Designing a minibinder against 2-amino-4-hydroxy-6-hydroxymethyldihydropteridine pyrophosphokinase from Cytophagales

Target sequence: MPTPHAHTAYLLLGSNLGDRVVTLHRALLALAEKAGRIVAVSGVYETAAWGKEDQDSFLNQALQLSTDLAPEQLLDACQQVETALGRERLEPWGPRTLDVDILLYDDQIINTERLHVPHPRLPERRFALVPLADIAPALLHPQLRRPVAELLADCPDQLPVEPWLGDL

Starting binder sequence: MLPEYQQKLLRKLIIHLAIAALTAALAEATGGDPLYEVLTLIHTAQARRVARAMPRHLRRVAAGEVGPDSDEEEEWRRRYR

The predicted pose of the binder on its target:
Amino acid sequence: MPTPHAHTAYLLLGSNLGDRVVTLHRALLALAEKAGRIVAVSGVYETAAWGKEDQDSFLNQALQLSTDLAPEQLLDACQQVETALGRERLEPWGPRTLDVDILLYDDQIINTERLHVPHPRLPERRFALVPLADIAPALLHPQLRRPVAELLADCPDQLPVEPWLGDL
Amino acid sequence: MLPEYQQKLLRKLIIHLAIAALTAALAEATGGDPLYEVLTLIHTAQARRVARAMPRHLRRVAAGEVGPDSDEEEEWRRRYR
């Protein structure tokens, strides 16, 4: 057996254009090839798209990844997956086919020009906290020293997030 | 005879569990092919979410928050889209 992967990362996937579920599945497979072993996945969650008539709602899914990649190498892999599956990004501010965000990487606090971990908006985003709490409710935020479940309970974002139970 | 939404949830649960069992068997048969491992994780997670939706729905029906025939997925989309 090869050496076990040394690091644990938590990633968030999001898709709001095209066949969103297929995009999430393809992203999981691409990450399994490029980034490490997927240890857990959350259910898929749907976020309300109030006032955005020309957009589908976002589907979000969190995953736990076991990886040998250093944080910036992991960012490169995430961006490669975004590019491969999300090339329909024709405008800088328009909808994207796929987002892949790094939420946490071990207990590290990383703040470089390219990379901020834990993701700086995590405590404010219900669409990230709900799926993350699905797979890691007891995980401590390394800077705030609070479990993910507590961050979710106190999250100021009121945007509804519900399990997506759509067709197979 | 169960209300239509409850039948819908049960069908989804059975399908996800069946797919998860099949892909787990394929992962074992292929020596851990990542395709089947990832599919197993996906469908197991969805089965868990569907399984939790049923008791949540039954509690809401009992509390008078929704009707027993309410399709909560469709009501969510109408309310928040």
């Amino acid at each position: 057996m090869p050496t076990p992967h040394a690091h644990t990362a938590y990633l968030l996937l999001g898709s709001n254009l095209g066949d969103r579920v297929v995009t999430l599945h393809r992203a999981l497979l691409a990450l399994a090839e490029k980034a490490g072993r997927i240890v857990a996945v959350s259910g898929v969650y749907e976020t309300a798209a109030w006032g955005k008539e020309d957009q589908d709602s976002f589907l979000n899914q969190a995953l736990q990844l076991s990886t040998d990649l250093a944080p910036e190498q992991l960012l490169d892999a995430c961006q490669q997956v975004e590019t491969a599956l999300g090339r329909e990004r024709l405008e800088p501010w328009g909808p994207r086919t796929l987002d892949v965000d790094i939420l946490l990487y071990d207990d590290q606090i990383i703040n470089t020009e390219r990379l901020h971990v834990p993701h700086p908006r995590l405590p404010e985003r219900r669409f990230a906290l709900v799926p993350l709490a699905d797979i890691a409710p007891a995980l401590l935020h390394p800077q705030l020293r609070r479990p993910v479940a507590e961050l979710l309970a106190d999250c100021p974002d009121q945007l509804p997030v519900e399990p997506w139970l759509g067709d197979l | 005879m169960l209300p239509e939404y409850q039948q819908k949830l049960l069908r989804k649960l059975i399908i996800h569990l069946a797919i998860a069992a099949l892909t787990a068997a394929l992962a074992e048969a292929t020596g851990g092919d990542p395709l089947y491992e990832v599919l197993t994780l996906i469908h197991t997670a969805q089965a868990r979410r569907v399984a939790r939706a049923m008791p949540r729905h039954l509690r809401r029906v009992a509390a008078g928050e929704v009707g027993p025939d309410s399709d909560e997925e469709e009501e969510w989309r109408r309310r928040y889209r």

All structures and effects on binding described here come from computation, not from experiment.

1. Is there any binding benefit from editing the binder with L9M and I42S? None: the pair is predicted to be a large liability, leaving no reliable bound pose. I42, in the binder's second helix, rests against target H25 and L28, while L9 in its first helix only grazes target L165. Serine is probably too small and polar to cover that helical patch, though the two edits are not tested apart.

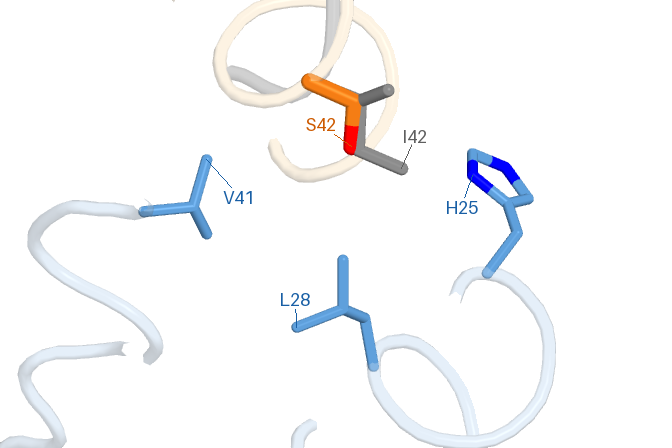
I42S beside target H25, L28 and V41, with the old side chain gray, the new one orange and target residues blue. These views use one predicted model apiece and draw its polar contacts as dashes; some don't hold up in repeat predictions, and the text doesn't count them.

2. Should we expect E37S and Y80V to leave binding intact or change it? They leave predicted binding about intact. Binder position 37 gives up its salt bridge to target R37. Valine at 80, in the third helix, loses tyrosine's packing on target W50 and P160 but keeps the A48 contact and a backbone hydrogen bond to A49. The lost contacts seem dispensable, and the starting sequence remains the working design.

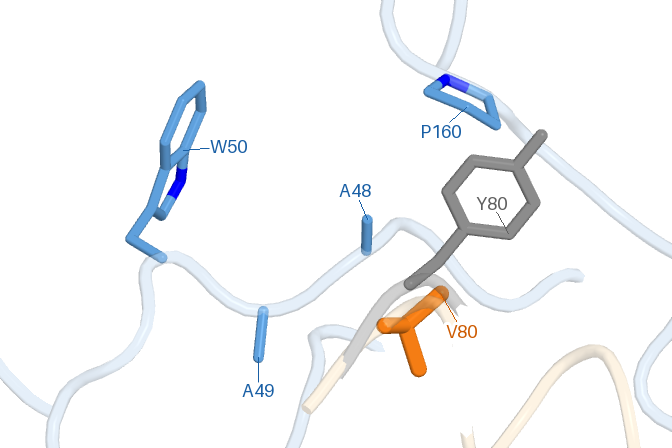
Y80V with target A48, A49, W50 and P160.

3. Suppose K12S and L41V are introduced: what happens to binding? It is predicted to weaken. Binder L41 lies across target strand residues I38, V39 and V41, whereas the shorter valine reaches only A40 and V41. Serine at 12 trades lysine's packing and backbone hydrogen bond with target L165 for a contact with L168. Binder R49 also switches its hydrogen bond from target Y45 to the W164 backbone. Either shortened side chain could be responsible.

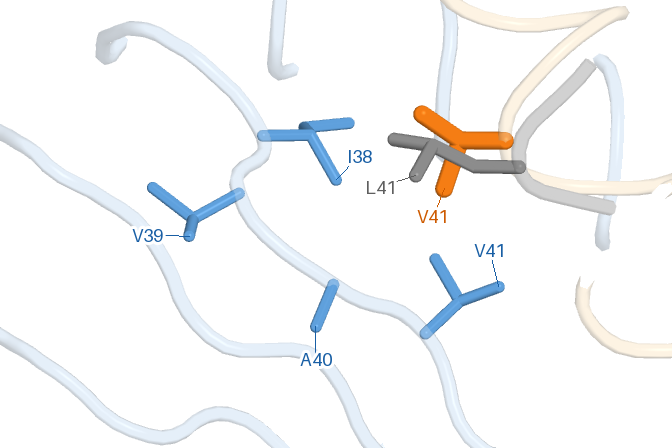
L41V with target I38, V39, A40 and V41.

4. Imagine the working design with K12G and A45E: how does its affinity compare? Predicted affinity is far lower, and no convincing complex forms. Binder A45 sits against target V41, where glutamate would press a larger, charged group onto a nonpolar surface. Glycine at 12 removes the side chain that holds target L165 and may also loosen the first helix.

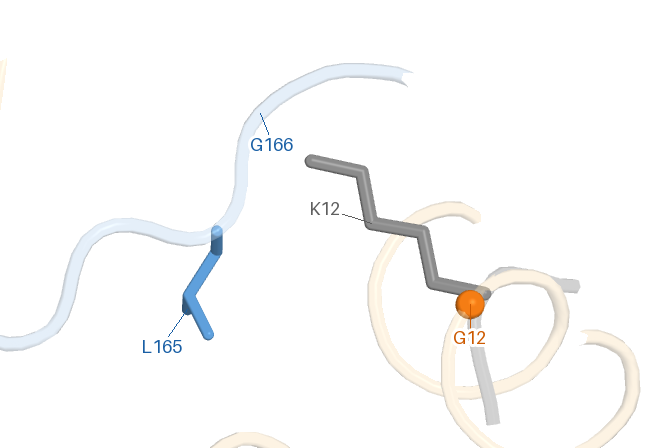
K12G, laid onto the earlier pose, with target L165 and G166.

5. Does a variant with L41N and A53R gain or lose affinity? It loses a great deal in the prediction, with no dependable pose. Asparagine is a poor chemical match for the nonpolar target I38, V39 and V41 that binder L41 covers. Binder A53 only brushes target L165, but a long arginine there could add crowding.

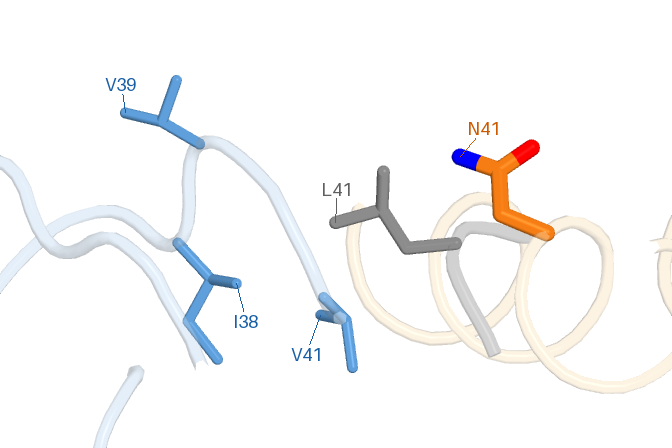
L41N with target I38, V39 and V41.

6. Is it true that I19P and Y80I leave binding unaffected? No, predicted binding drops sharply and the pose becomes uncertain. Binder I19 has no lasting target contact, but proline in the middle of the first helix is likely to disrupt it. Since position 80 accepted the similar valine in trial 2, damage to the fold is the likelier cause.

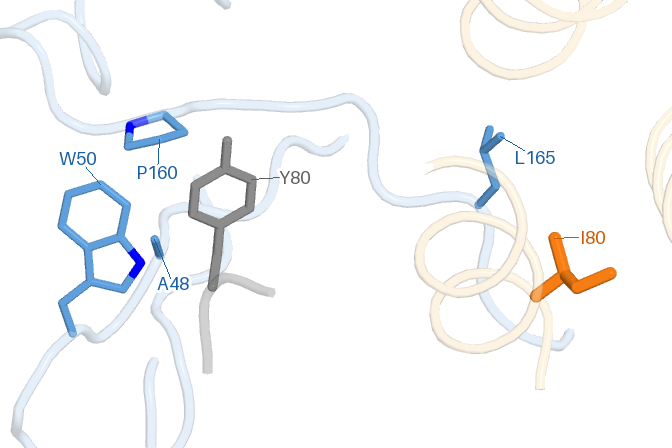
Y80I, laid onto the earlier pose, with target A48, W50, P160 and L165.

7. Do H16V and L41K bring any benefit? None: the computed cost is large, and the binder finds no trustworthy placement. Lysine brings a charge to the nonpolar target strand under binder L41, echoing the polar edit of trial 5. Valine also replaces the histidine that leans on target L168, so the blame may be shared.

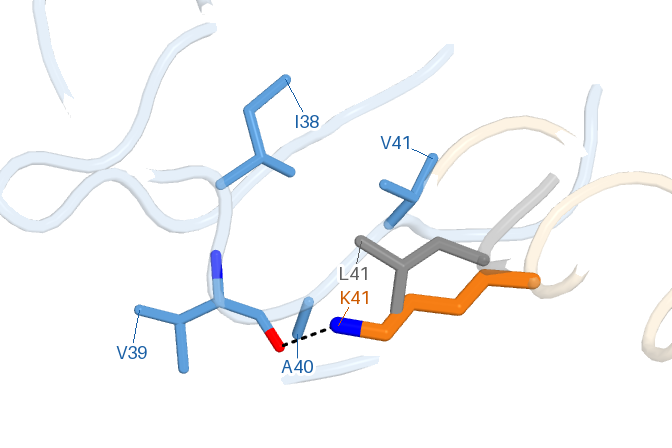
L41K with target I38, V39, A40 and V41.

8. Will R77K and Y80L preserve binding or alter it? Modelled binding stays about the same. Binder R77 only skims target E46 and W164, and lysine makes no lasting contact. Leucine at 80 packs on target E46 and A48, without tyrosine's W50 and P160 contacts or the backbone bond to A49. This position again seems flexible, but neither edit is carried forward.

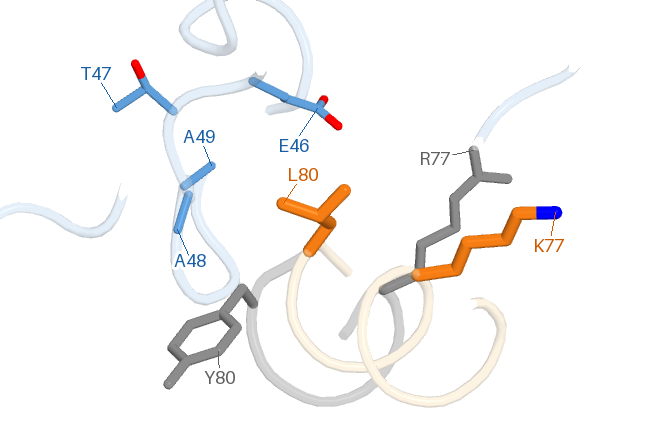
Y80L and R77K with target E46, T47, A48 and A49, the old binder laid onto the new pose.

9. What happens if Q7R and Q46L are introduced? Binding is predicted to improve. Binder Q46 hydrogen-bonds to the backbone of target V44 and W164, and leucine instead packs against those residues, which plausibly suits their nonpolar side chains. Position 7 makes no steady contact before or after, yet nearby binder R11, K12 and H16 gain hydrogen bonds to the backbone of target L168, G166 and L165, respectively. Credit cannot be divided, and both edits enter the working design.

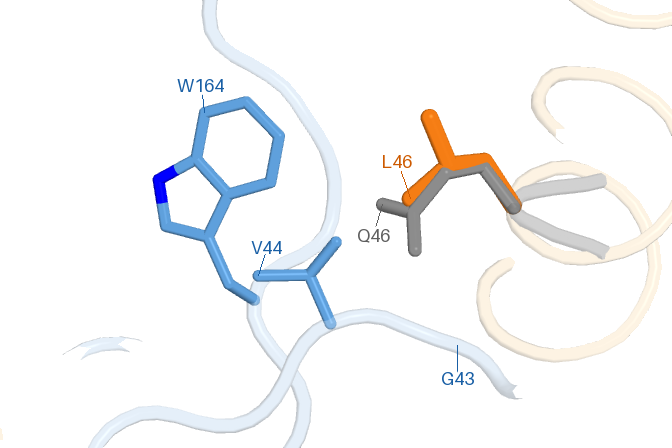
Q46L with target G43, V44 and W164.

10. How does a version with R11Y and R77K compare with this working design? Its predicted affinity is comparable. Tyrosine at 11 loses the hydrogen bond to the target L168 backbone. Binder R77 now forms a salt bridge with target E46, which lysine gives up while just reaching D167. Neither polar link appears essential, and the working design stays as it is.

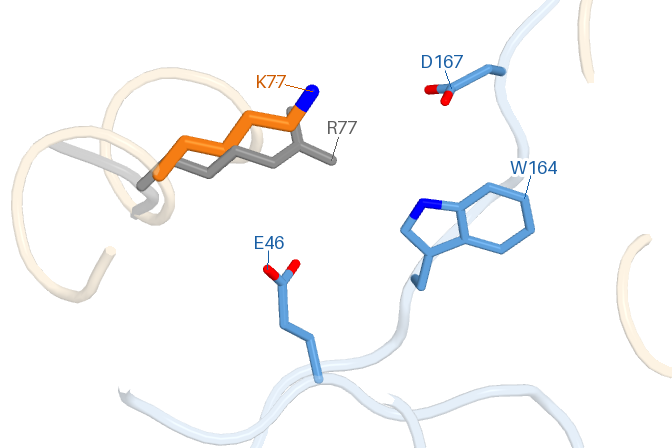
R77K with target E46, W164 and D167.

11. Is affinity gained or lost with Y5E and H16M? Much is lost in the model, and the binder shifts position. Binder H16 packs on target L168 and hydrogen-bonds to the L165 backbone, and methionine keeps neither contact. Glutamate at 5 loses tyrosine's light touch on L165. Binder R11 and K12 also lose contacts with this tail of the target, suggesting that the first helix's hold loosens, and new contacts from the second helix do not compensate.

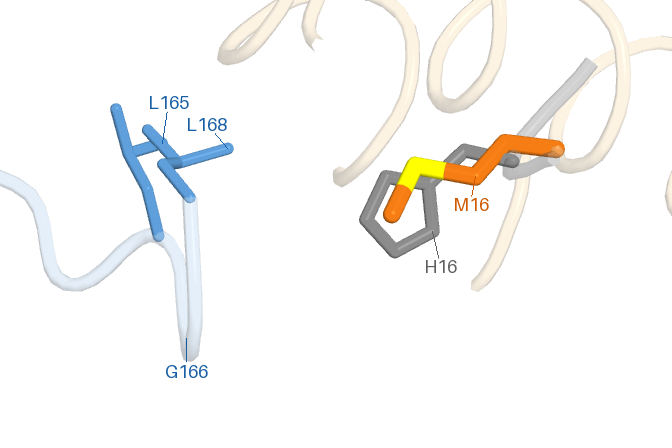
H16M with target L165, G166 and L168.

12. Is binding indifferent to L9R and A45L? No, it is predicted to fall steeply, with no credible pose. Binder A45 lies against target V41, and leucine, although nonpolar, may be too big for the gap. Arginine at 9 also places a charge where leucine grazed target L165, so size at 45 is not the only possible explanation.

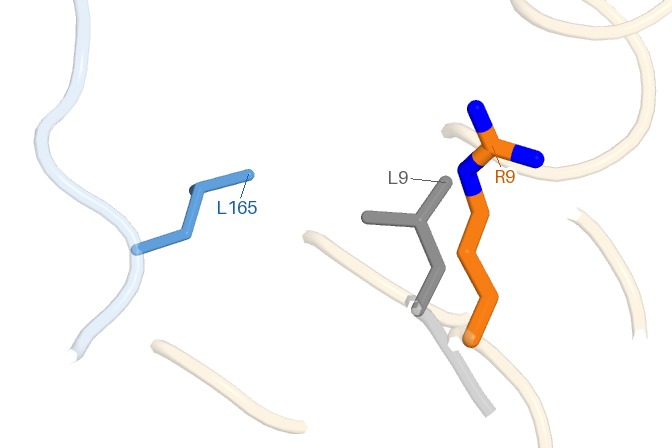
L9R, laid onto the earlier pose, with target L165.

13. Is there anything to gain from K12Y and A45I? Nothing: the predicted penalty is large, and no well-defined complex emerges. Tyrosine replaces the lysine that packs on target L165 and bonds to the G166 backbone. Isoleucine adds branched bulk against target V41. Charged and nonpolar replacements for binder A45 have now fared alike, which points toward a lack of room.

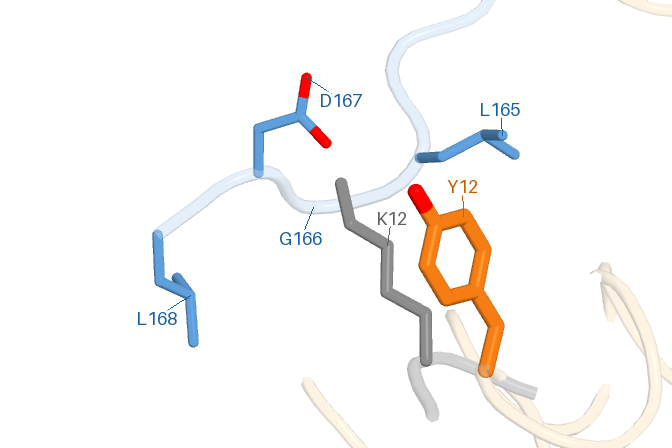
K12Y with target L165, G166, D167 and L168.

14. Should we expect R49Q and E73P to maintain binding or change it? They change it for the better in the prediction, and both join the working design. Glutamine at 49 keeps arginine's packing on target G43 and P163, but exchanges the Y45 hydrogen bond and D134 salt bridge for a bond to the V44 backbone. Binder R52 now pairs with target D134, so a neutral neighbor may reduce crowding of positive charges. Proline at 73 largely gives up packing on target L165. Binder Y5 and K8 settle onto target L168, while K12 leaves L165 and G166 and binder I15 leaves L168. Which edit drives the gain is unresolved.

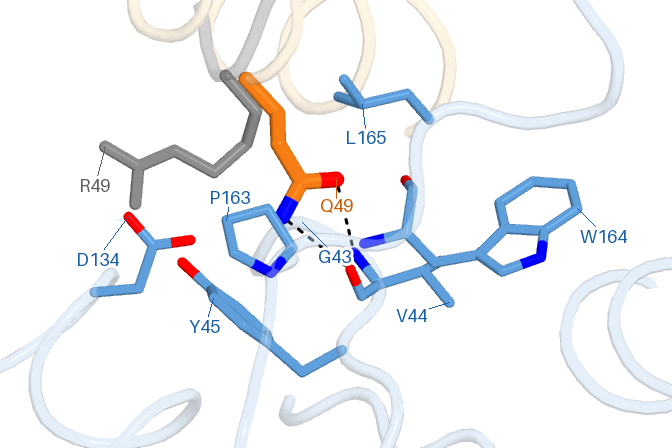
R49Q with target G43, V44, Y45, D134, P163, W164 and L165.

15. Suppose Y5I and K12F come next: what becomes of binding? It is expected to weaken. Isoleucine at 5 loses tyrosine's packing on target L168. Phenylalanine at 12 packs on target W164, L165 and G166, but lacks lysine's L168 contact and hydrogen bond to the D167 backbone. Binder W76 picks up target L165 while leaving E46, T47 and A48. The new nonpolar contacts seem to come at the expense of a better arrangement.

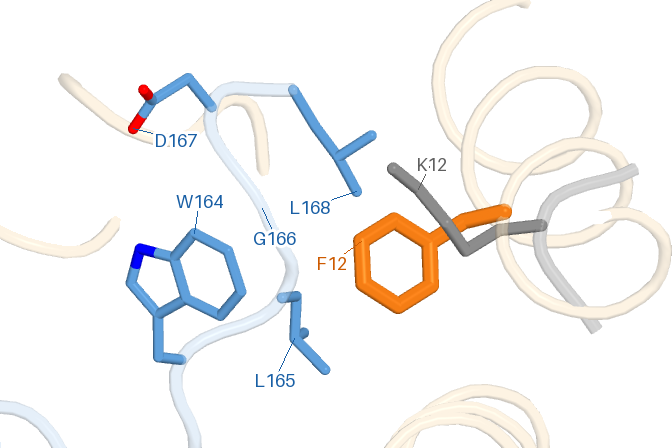
K12F with target W164, L165, G166, D167 and L168.

16. How does affinity compare if only Y5F and A45L distinguish a variant from the working design? It is computed to be far lower, with no secure pose. Phenylalanine retains the ring that binder Y5 lays on target L168, making it the milder edit. Binder A45 only lightly touches target V41, S42 and G43, yet A45L again accompanies a collapse. Light contact evidently need not mean spare room.

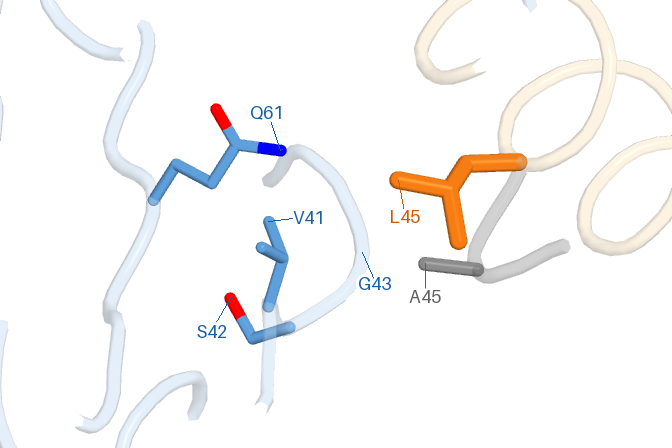
A45L with target V41, S42, G43 and Q61.

17. Do V38A and R56Q raise or lower affinity? They lower predicted affinity. Binder V38 packs on target L28 and L29, whereas alanine merely brushes L29, A32 and I38. Glutamine at 56 loses the salt bridge to target E162. Binder L39 gains a contact with target L29, but binder L41 loses its packing on target V41. Thinner packing and the missing charge pair could both contribute.

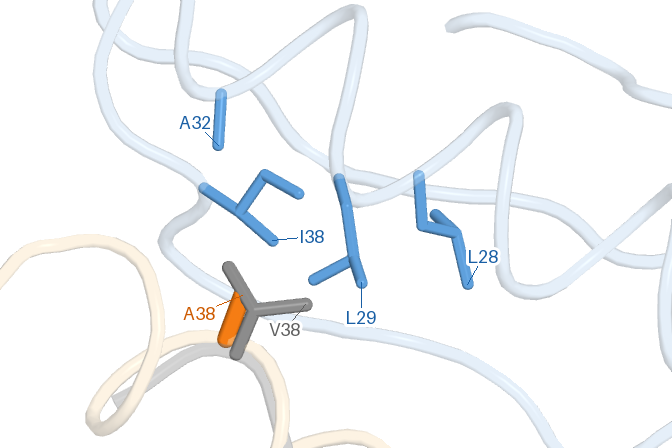
V38A with target L28, L29, A32 and I38.

The best design overall is the one from trial 14, carrying Q7R, Q46L, R49Q and E73P. It is predicted to bind far better than the start, with a confidently modelled interface.

Final binder sequence: MLPEYQRKLLRKLIIHLAIAALTAALAEATGGDPLYEVLTLIHTALARQVARAMPRHLRRVAAGEVGPDSDEPEEWRRRYR

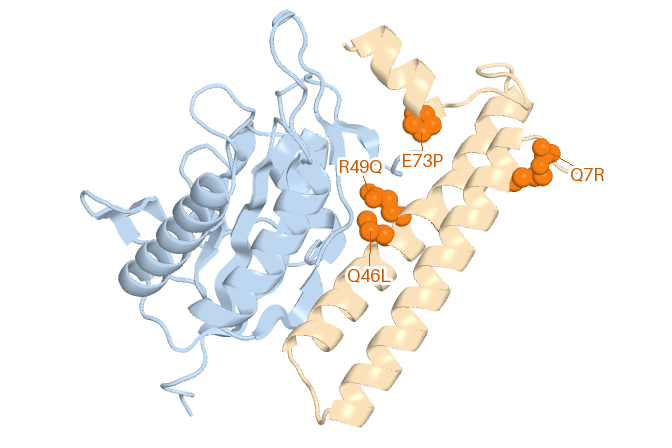
The whole final complex, with the target pale blue, the binder pale orange and side chains that differ from the start as orange spheres.

What does this target want from a binder? Because the edits come in pairs, the lessons for single positions are inferences. The predictions favor a nonpolar face on the binder's second helix: L35, V38 and I42 against target H25, L28 and L29, and L41 across target I38, V39 and V41. They favor a small alanine at binder position 45, leucine at 46 against target V44, and neutral glutamine at 49 bonding to that residue's backbone. Binder R52 and R56 supply positive partners for target D134 and E162.

On either side, the favored design uses binder Y5, K8 and K12 to hold the target's tail around L168, and sets the broad ring of W76 against target E46 to A48 and P160 to E162, although W76 itself is never edited. Binder positions 11, 37, 77 and 80 appear more forgiving. The predictions argue against enlarging A45, shrinking the nonpolar core residues or making them polar, replacing K12 or H16, and putting proline in the middle of the first helix.